# Mutations in a minibinder against 5-dehydro-2-deoxygluconokinase

Target, 5-dehydro-2-deoxygluconokinase from Enterobacterales (possibly one domain of it): MMSTQNSLDVVTLGEAMAMFVAAQTGDLAEVESFTKRIAGAELNVAIGLARLGLNVGWVSRIGNDSFGRFTLQQLAKEGVNAQRVTVDGRYPTGFQLKSKNTDGTDPSVEYFRKGSAASHLSTADFDRDYFAGARTCT

Starting binder, 63 residues: GSEEEEFFEKLAKKVYEVMKKVAEEYGFDVTSSEFKKMFKIMAENYDPIHEKFMEEFEKELNQ

Backbone model:
């Protein structure tokens, strides 16, 4: 039997944001209620792959804030390895608003992520052993 | 071969079903970009994804 020594099948890297999905249609300036979700294109893929039974790791930076804690809670809930998520207390976790359209067009998205913790991802966040231990890095 | 093509077809349907469910739960629409990314990962990692998928399939048969 080949050793499985905590190896990951996939490592991904990207920004996670809190996403506030409008509960009502109309201009976001007028919407009064939202459902909070976790968002990020690379994270969405990681969650899907984890549900398929792969061992998935995700690398990012999050703020020392409630959105950062929310991100970690969602990763744990989905079984995505977060050992190389850095909490960077200098910068906030990003967030976004997503509209609810009535006309079949794609919803609009407003991003609040300039200067976010994840915008400071750099080569320092590429832990050689973590990435080298994975079958795939994306 | 045709066995690999059949596997990819079955896996693609499973990937779509899983991703659609994730999208519903997390409040995003399934986008072609996300679907393409998952397929790219499958193409780059056929052997490990194939192994995991076959193991899960065998578990379903033994239920």
């Amino acid at each position: 039997m080949m050793s499985t020594q905590n190896s990951l099948d996939v490592v991904t890297l990207g920004e996670a944001m809190a996403m506030f999905v409008a509960a009502q249609t109309g201009d976001l300036a007028e919407v009064e209620s939202f459902t909070k979700r976790i968002a990020g294109a690379e994270l969405n893929v990681a969650i899907g792959l984890a549900r398929l039974g792969l061992n998935v790791g995700w690398v990012s930076r999050i703020g020392n804030d409630s959105f950062g804690r929310f991100t970690l809670q969602q990763l744990a809930k989905e079984g995505v390895n977060a050992q190389r998520v850095t909490v960077d207390g200098r910068y906030p976790t990003g967030f976004q608003l997503k509209s609810k359209n009535t006309d079949g067009t794609d919803p609009s998205v407003e991003y609040f992520r300039k200067g976010s913790a994840a915008s400071h991802l750099s080569t320092a966040d590429f832990d050689r052993d973590y990435f080298a231990g994975a079958r795939t890095c994306t | 071969g045709s066995e690999e093509e059949e596997f990819f077809e079955k896996l693609a349907k499973k990937v779509y079903e899983v991703m659609k469910k994730v999208a519903e739960e997390y409040g995003f629409d399934v986008t072609s970009s996300e679907f393409k990314k998952m397929f790219k990962i499958m193409a780059e990692n056929y052997d490990p994804i194939h192994e995991k998928f076959m193991e899960e399939f065998e578990k379903e048969l033994n239920q």

The binder laid two helices against the target helix carrying Asn44, Val45, Ile47, Gly48, Leu49 and Leu52. This mostly nonpolar face was flanked by target Arg51 and Glu78 on one side and by the target loop from Arg135 to Thr138 on the other. All structures and binding effects here were computed, not measured. Each step mutated the current lead, meaning the best design so far, which was initially the starting binder.

## Helix 2 beside the target's Thr136 loop

Step 1. After N45I, the predicted affinity for the target was about the same. Binder Asn45 had hydrogen-bonded to target Thr136, whereas isoleucine rested against target Val10, Leu49 and Thr138. The new nonpolar contact may have just offset the lost bond, and the mutation was not kept.

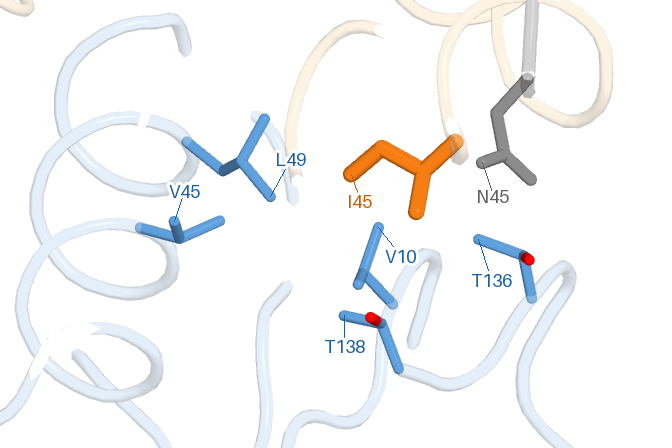
N45I, with the old side chain in gray, the new one in orange, and target Val10, Leu49, Thr136 and Thr138 in blue. Throughout, dashed lines are the polar contacts of just the one model drawn; a bond that most other predictions lack is treated as absent in the text.

Step 2. With M38Q, N45I and P48K, the binder likely ranked alongside the current lead. Binder Gln38 gave up methionine's contacts with target Gly48 and Leu49 but hydrogen-bonded to target Asn44. Binder Ile45 sat as in step 1, while Lys48 lost proline's contact with target Arg135 and only grazed Thr136. Gains and losses apparently balanced, and the lead was unchanged.

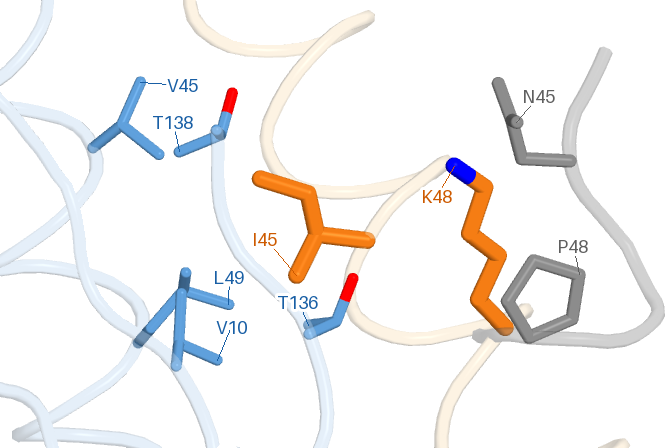
N45I and P48K near target Val10, Leu49, Thr136 and Thr138.

## The Glu78 edge and the face of helix 2

Step 3. Y26R with K37N was expected to weaken binding greatly. Binder Tyr26 had lain against target Ile38 and Ile47 and hydrogen-bonded to Glu78, while binder Lys37 had touched target Val45. The variant could not be placed reliably. Arginine could in principle pair with a glutamate, but it lacks the aromatic ring that probably suited the isoleucines.

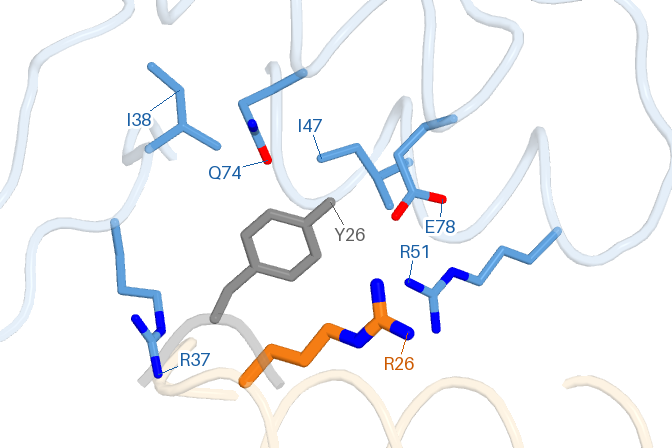
Y26R laid onto the earlier pose, near target Ile38, Ile47 and Glu78.

Step 4. The M42L, N45I and I49V variant's affinity was estimated to be close to that of the current lead. Binder Leu42 reached target Leu49, where methionine had made no steady contact, and binder Ile45 again traded a hydrogen bond for packing. Binder Val49 kept target Leu54 and added Arg135. The extra contacts brought no clear benefit, and nothing was carried forward.

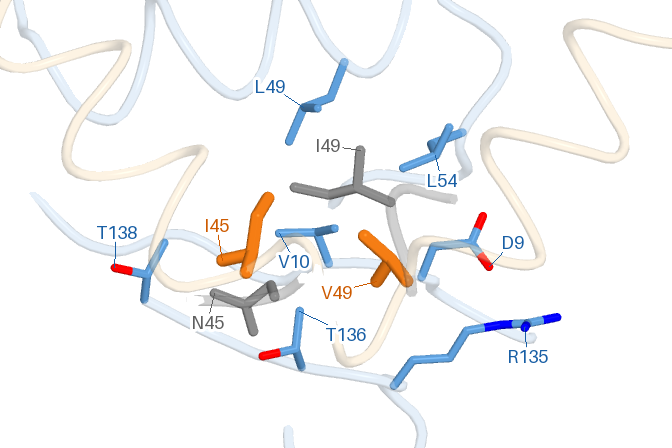
N45I and I49V with target Val10, Leu49, Leu54, Arg135 and Thr136.

Step 5. The binder bearing Y26W and P48W was predicted to engage the target far less tightly than the current lead. Binder Tyr26 had bonded to target Glu78 and binder Pro48 had rested on target Arg135, but no dependable pose emerged with the tryptophans. Bulk at either site, or loss of the tyrosine hydroxyl, could have been responsible.

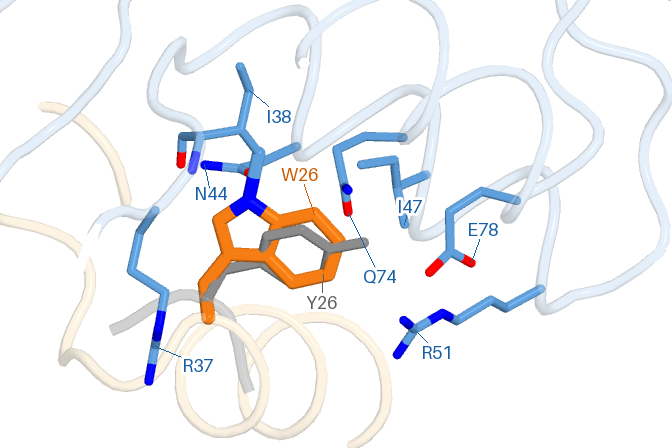
Y26W among target Ile38, Ile47, Gln74 and Glu78.

Step 6. After I41N, the computed affinity was much lower. Binder Ile41 had packed against target Leu49 and Thr138, and the variant's placement was uncertain. As a lone mutation, this suggested that the position needed a nonpolar side chain, since burying an amide without hydrogen-bond partners is costly.

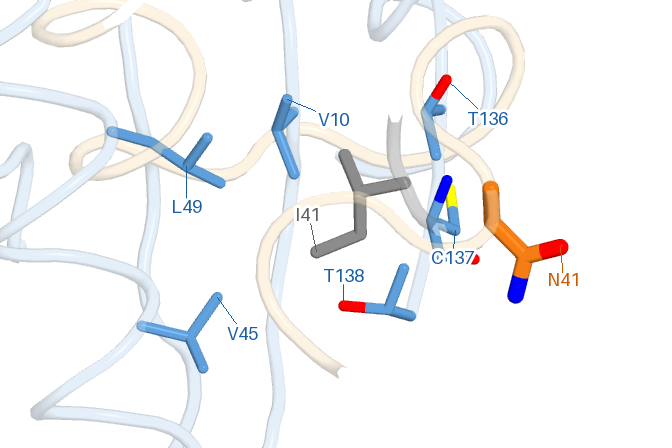
I41N laid onto the earlier pose, beside target Val45, Leu49 and Thr138.

Step 7. With F28L and I41T, the binder likely ranked below the current lead. Binder Phe28 had covered target Asn44, and no reliable complex showed what leucine did instead. A smaller, more polar residue at binder position 41 fitted the reading of step 6, although losing the ring may also have mattered.

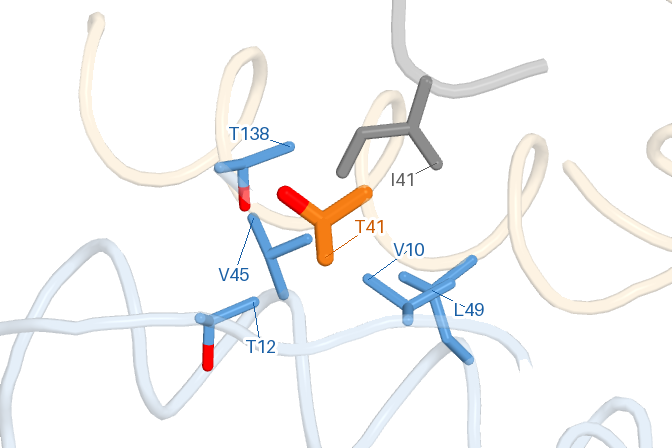
I41T laid onto the earlier pose, beside target Val10, Val45, Leu49 and Thr138.

Step 8. E44D was expected to weaken binding sharply. Binder Glu44 had only brushed target Thr136, yet shortening it by one methylene, with its charge intact, left the binder without a convincing pose. The contacts did not explain this.

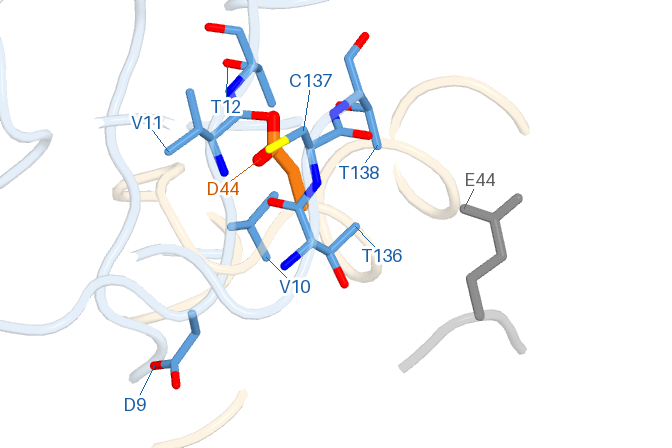
E44D laid onto the earlier pose, near target Asp9, Thr136 and Thr138.

Step 9. The E25K and Y26R variant's affinity was estimated to be far lower than that of the current lead. Binder Glu25 had formed a salt bridge with target Arg51, and the ring of binder Tyr26 had packed nearby. The new arrangement was unresolved, but positive charges beside that arginine plausibly added repulsion to the loss of both interactions.

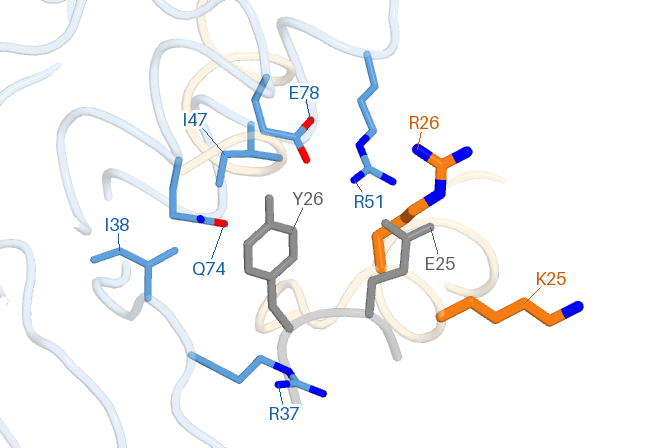
E25K and Y26R laid onto the earlier pose, near target Arg37, Arg51 and Glu78.

Step 10. The binder bearing E34K, K37W and E44L was modelled as engaging the target much less tightly than the current lead. Binder Glu34 and Glu44 had made only glancing contacts, and binder Lys37 had leaned on target Val45. Without a trustworthy pose, the charge reversal, added bulk and lost carboxylate could not be told apart.

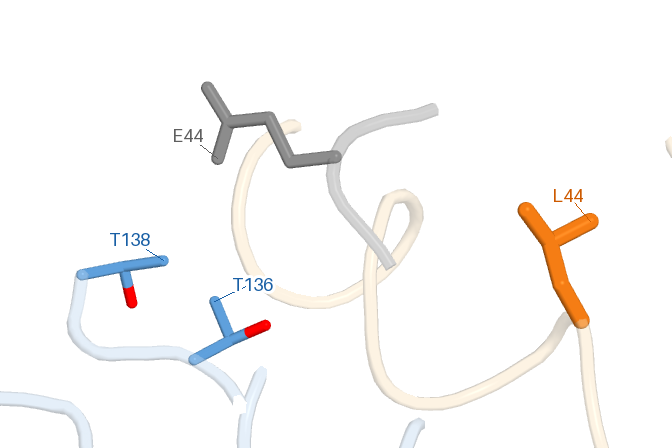
E44L laid onto the earlier pose, beside target Thr136 and Thr138.

Step 11. After Y26L and M38L, the predicted affinity was far lower. Binder Met38 had stretched across target Val45, Gly48 and Leu49, and the variant found no settled placement. Staying nonpolar was apparently not enough: leucine offers neither methionine's flexibility nor the hydroxyl that binder Tyr26 had presented to target Glu78.

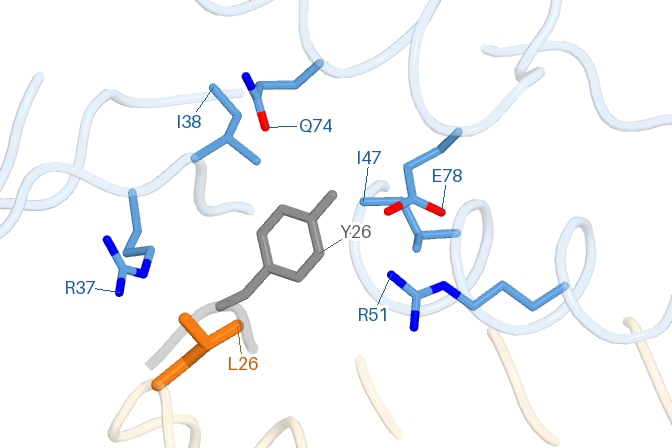
Y26L laid onto the earlier pose, near target Ile38, Ile47 and Glu78.

## The flanks at target Arg51 and Arg135 to Thr138

Step 12. With E25D, D29S and K52M, the binder likely ranked above the current lead, and it became the new lead. Binder Asp25 kept the salt bridge to target Arg51, lost a backbone hydrogen bond with Arg37, and no longer sat near the like-charged Glu78. Binder Lys52 had touched target Leu54, whereas methionine spread over target Asp9, Val10, Arg135 and Thr136. Binder position 29 made no steady contact either way. Less repulsion and broader packing were both plausible causes, though neither was isolated. Binder Asn45 also lost its hydrogen bond to target Thr136.

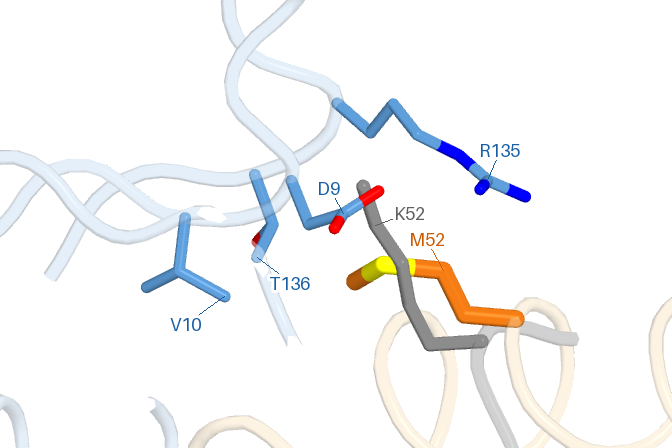
K52M with target Asp9, Val10, Arg135 and Thr136.

Step 13. The combination of V15A, K37E and E55D was expected to weaken binding. Binder Val15 had touched target Leu52, binder Lys37 had touched target Ala41, and binder Glu55 had formed a salt bridge with target Arg135. None of the replacements held a steady contact, perhaps because all were shorter, and they were dropped.

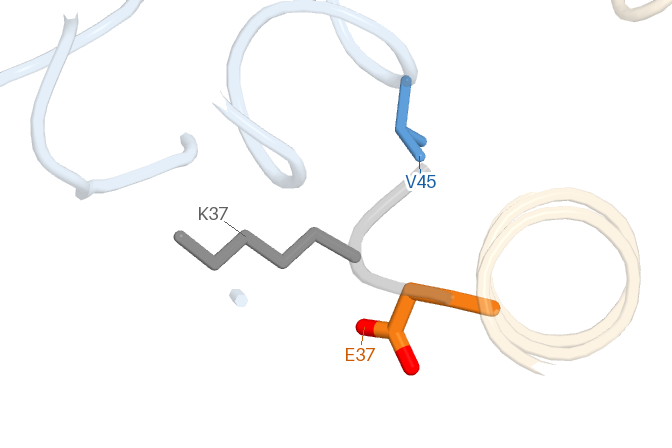
K37E beside target Val45.

Step 14. The N45I variant's affinity was estimated to be much higher than that of the current lead, and the mutation was kept. Binder Asn45 had been resting on target Thr138. Isoleucine packed against both target Thr136 and Thr138, and binder Glu44 gained a hydrogen bond to the latter. Unlike in step 1, the asparagine had no hydrogen bond left to lose, which may explain why the same mutation now paid off.

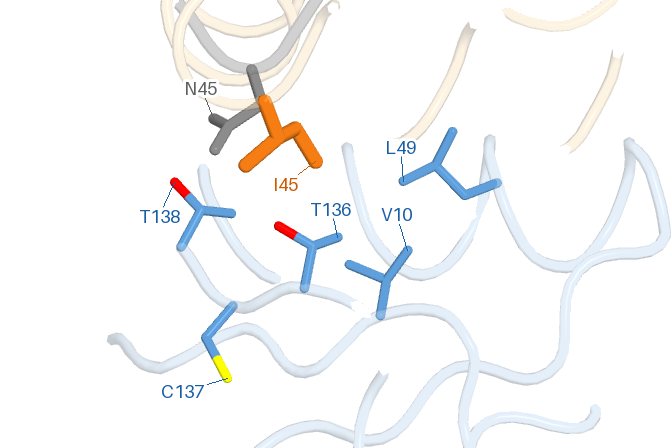
N45I among target Val10, Leu49, Thr136 and Thr138.

## Around target Leu52 and the central helix

Step 15. The binder bearing K14L, I45V and E55Q was predicted to engage the target far less tightly than the current lead. Binder Lys14 had lain on target Leu52, binder Ile45 on target Thr136 and Thr138, and binder Glu55 had paired with target Arg135. The variant could not be positioned with confidence. Reduced packing and a lost salt bridge were possible causes, but no single mutation could be blamed.

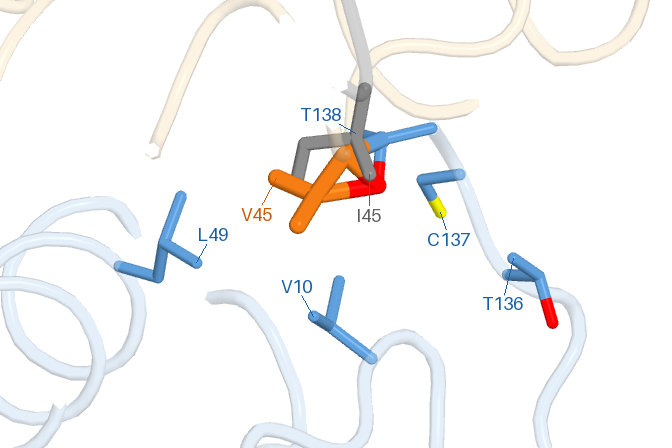
I45V among target Val10, Leu49, Thr136 and Thr138.

Step 16. After G1S and K14R, the computed affinity was higher, and both were carried forward. Binder Arg14 kept lysine's packing against target Leu52 and added a hydrogen bond to that residue's backbone, a role well suited to a guanidinium group. Binder position 1 had no steady contact before or after, so K14R was the likelier contributor, though it was not tested alone.

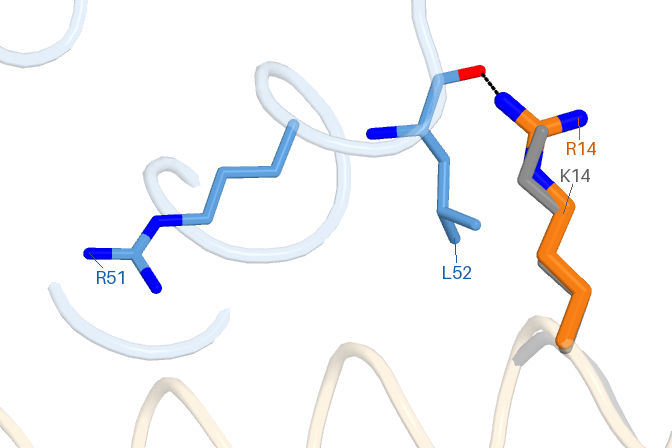
K14R beside target Arg51 and Leu52.

Step 17. With T31N, M38Q and M42L, the binder likely ranked below the current lead. Binder Asn31 only skimmed target Asp106. Binder Gln38 kept target Asn44 and Val45 and added Ala41, while binder Leu42 kept target Val45 and added Leu49. These gains did not account for the decline, and the lead stood.

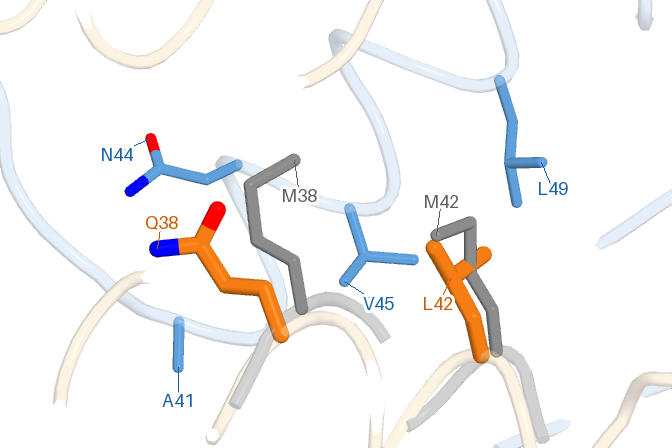
M38Q and M42L against target Ala41, Asn44, Val45 and Leu49.

Step 18. M19W, K21E and F53K together were expected to weaken binding. Binder Trp19 lay on target Asn44 and Val45 instead of Gly48, binder Lys53 lost phenylalanine's contact with target Leu54, and binder position 21 still hardly reached target Arg51. The binder shifted, possibly to accommodate the indole. It lost the hydrogen bonds from its Arg14 to target Leu52 and its Tyr26 to target Gln74, along with its Glu34 salt bridge to target Lys98.

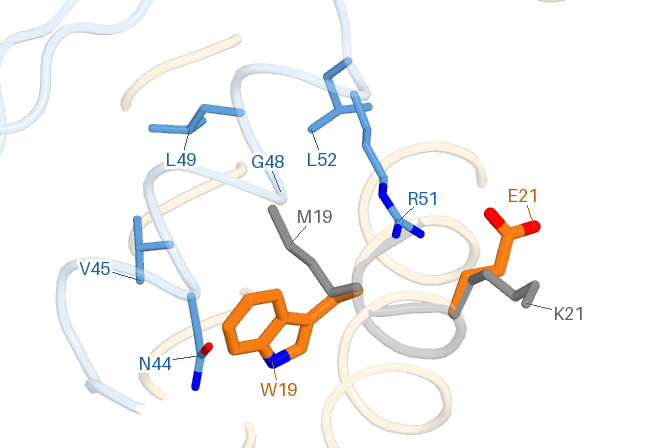
M19W and K21E along target Asn44, Val45, Gly48 and Arg51.

Step 19. The M38Q, P48K and F53K variant's affinity was estimated to be lower than that of the current lead. Binder Gln38 and Lys48 kept their predecessors' packing and added hydrogen bonds to target Asn44 and Thr136, respectively. Binder Lys53 left target Leu54 for a salt bridge with Asp9. The new polar pairs may not have repaid the loss of aromatic packing and of binder Arg14's hydrogen bond.

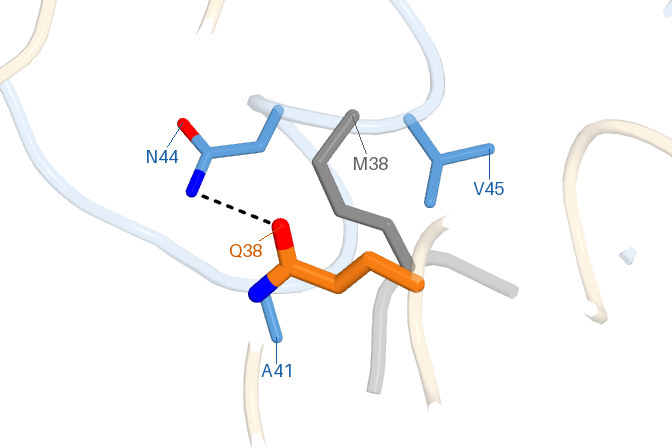
M38Q with target Ala41, Asn44 and Val45.

## The whole interface

The best design came from step 16. It carried G1S, K14R, E25D, D29S, N45I and K52M, had a confidently modelled interface, and was predicted to bind far better than the starting binder.

Final binder: SSEEEEFFEKLAKRVYEVMKKVAEDYGFSVTSSEFKKMFKIMAEIYDPIHEMFMEEFEKELNQ

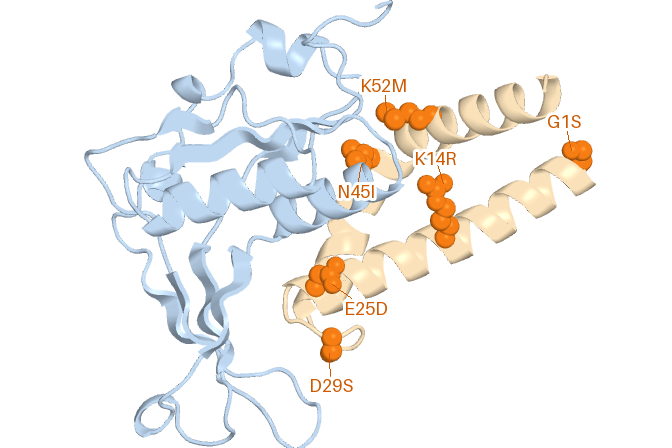
The final complex, with the target in pale blue, the binder in pale orange and the mutated side chains as orange spheres.

The predictions favored a nonpolar binder face over the target's central helix, made of Val15, Val18, Met19, Val22, Met38, Ile41 and Met42. Binder Ile45, Met52 and Phe53 extended it toward the target's Thr136 loop and Leu54, although the benefit of Ile45 depended on the surrounding sequence. Tyrosine was favored at binder position 26, offering a ring to target Ile38 and Ile47 and hydrogen bonds to Gln74 and Glu78. Every replacement there fared far worse, though always alongside another mutation.

At the rim, the predictions favored binder Arg14 against the backbone of target Leu52, binder Glu44 beside target Thr138, and acidic binder residues Asp25, Glu34 and Glu55 opposite target Arg51, Lys98 and Arg135. They argued most directly against a polar residue at binder position 41 and against shortening binder Glu44. Combined mutations also cautioned against bulk at binder position 19, positive charge at 25 and 26, and lysine at 53.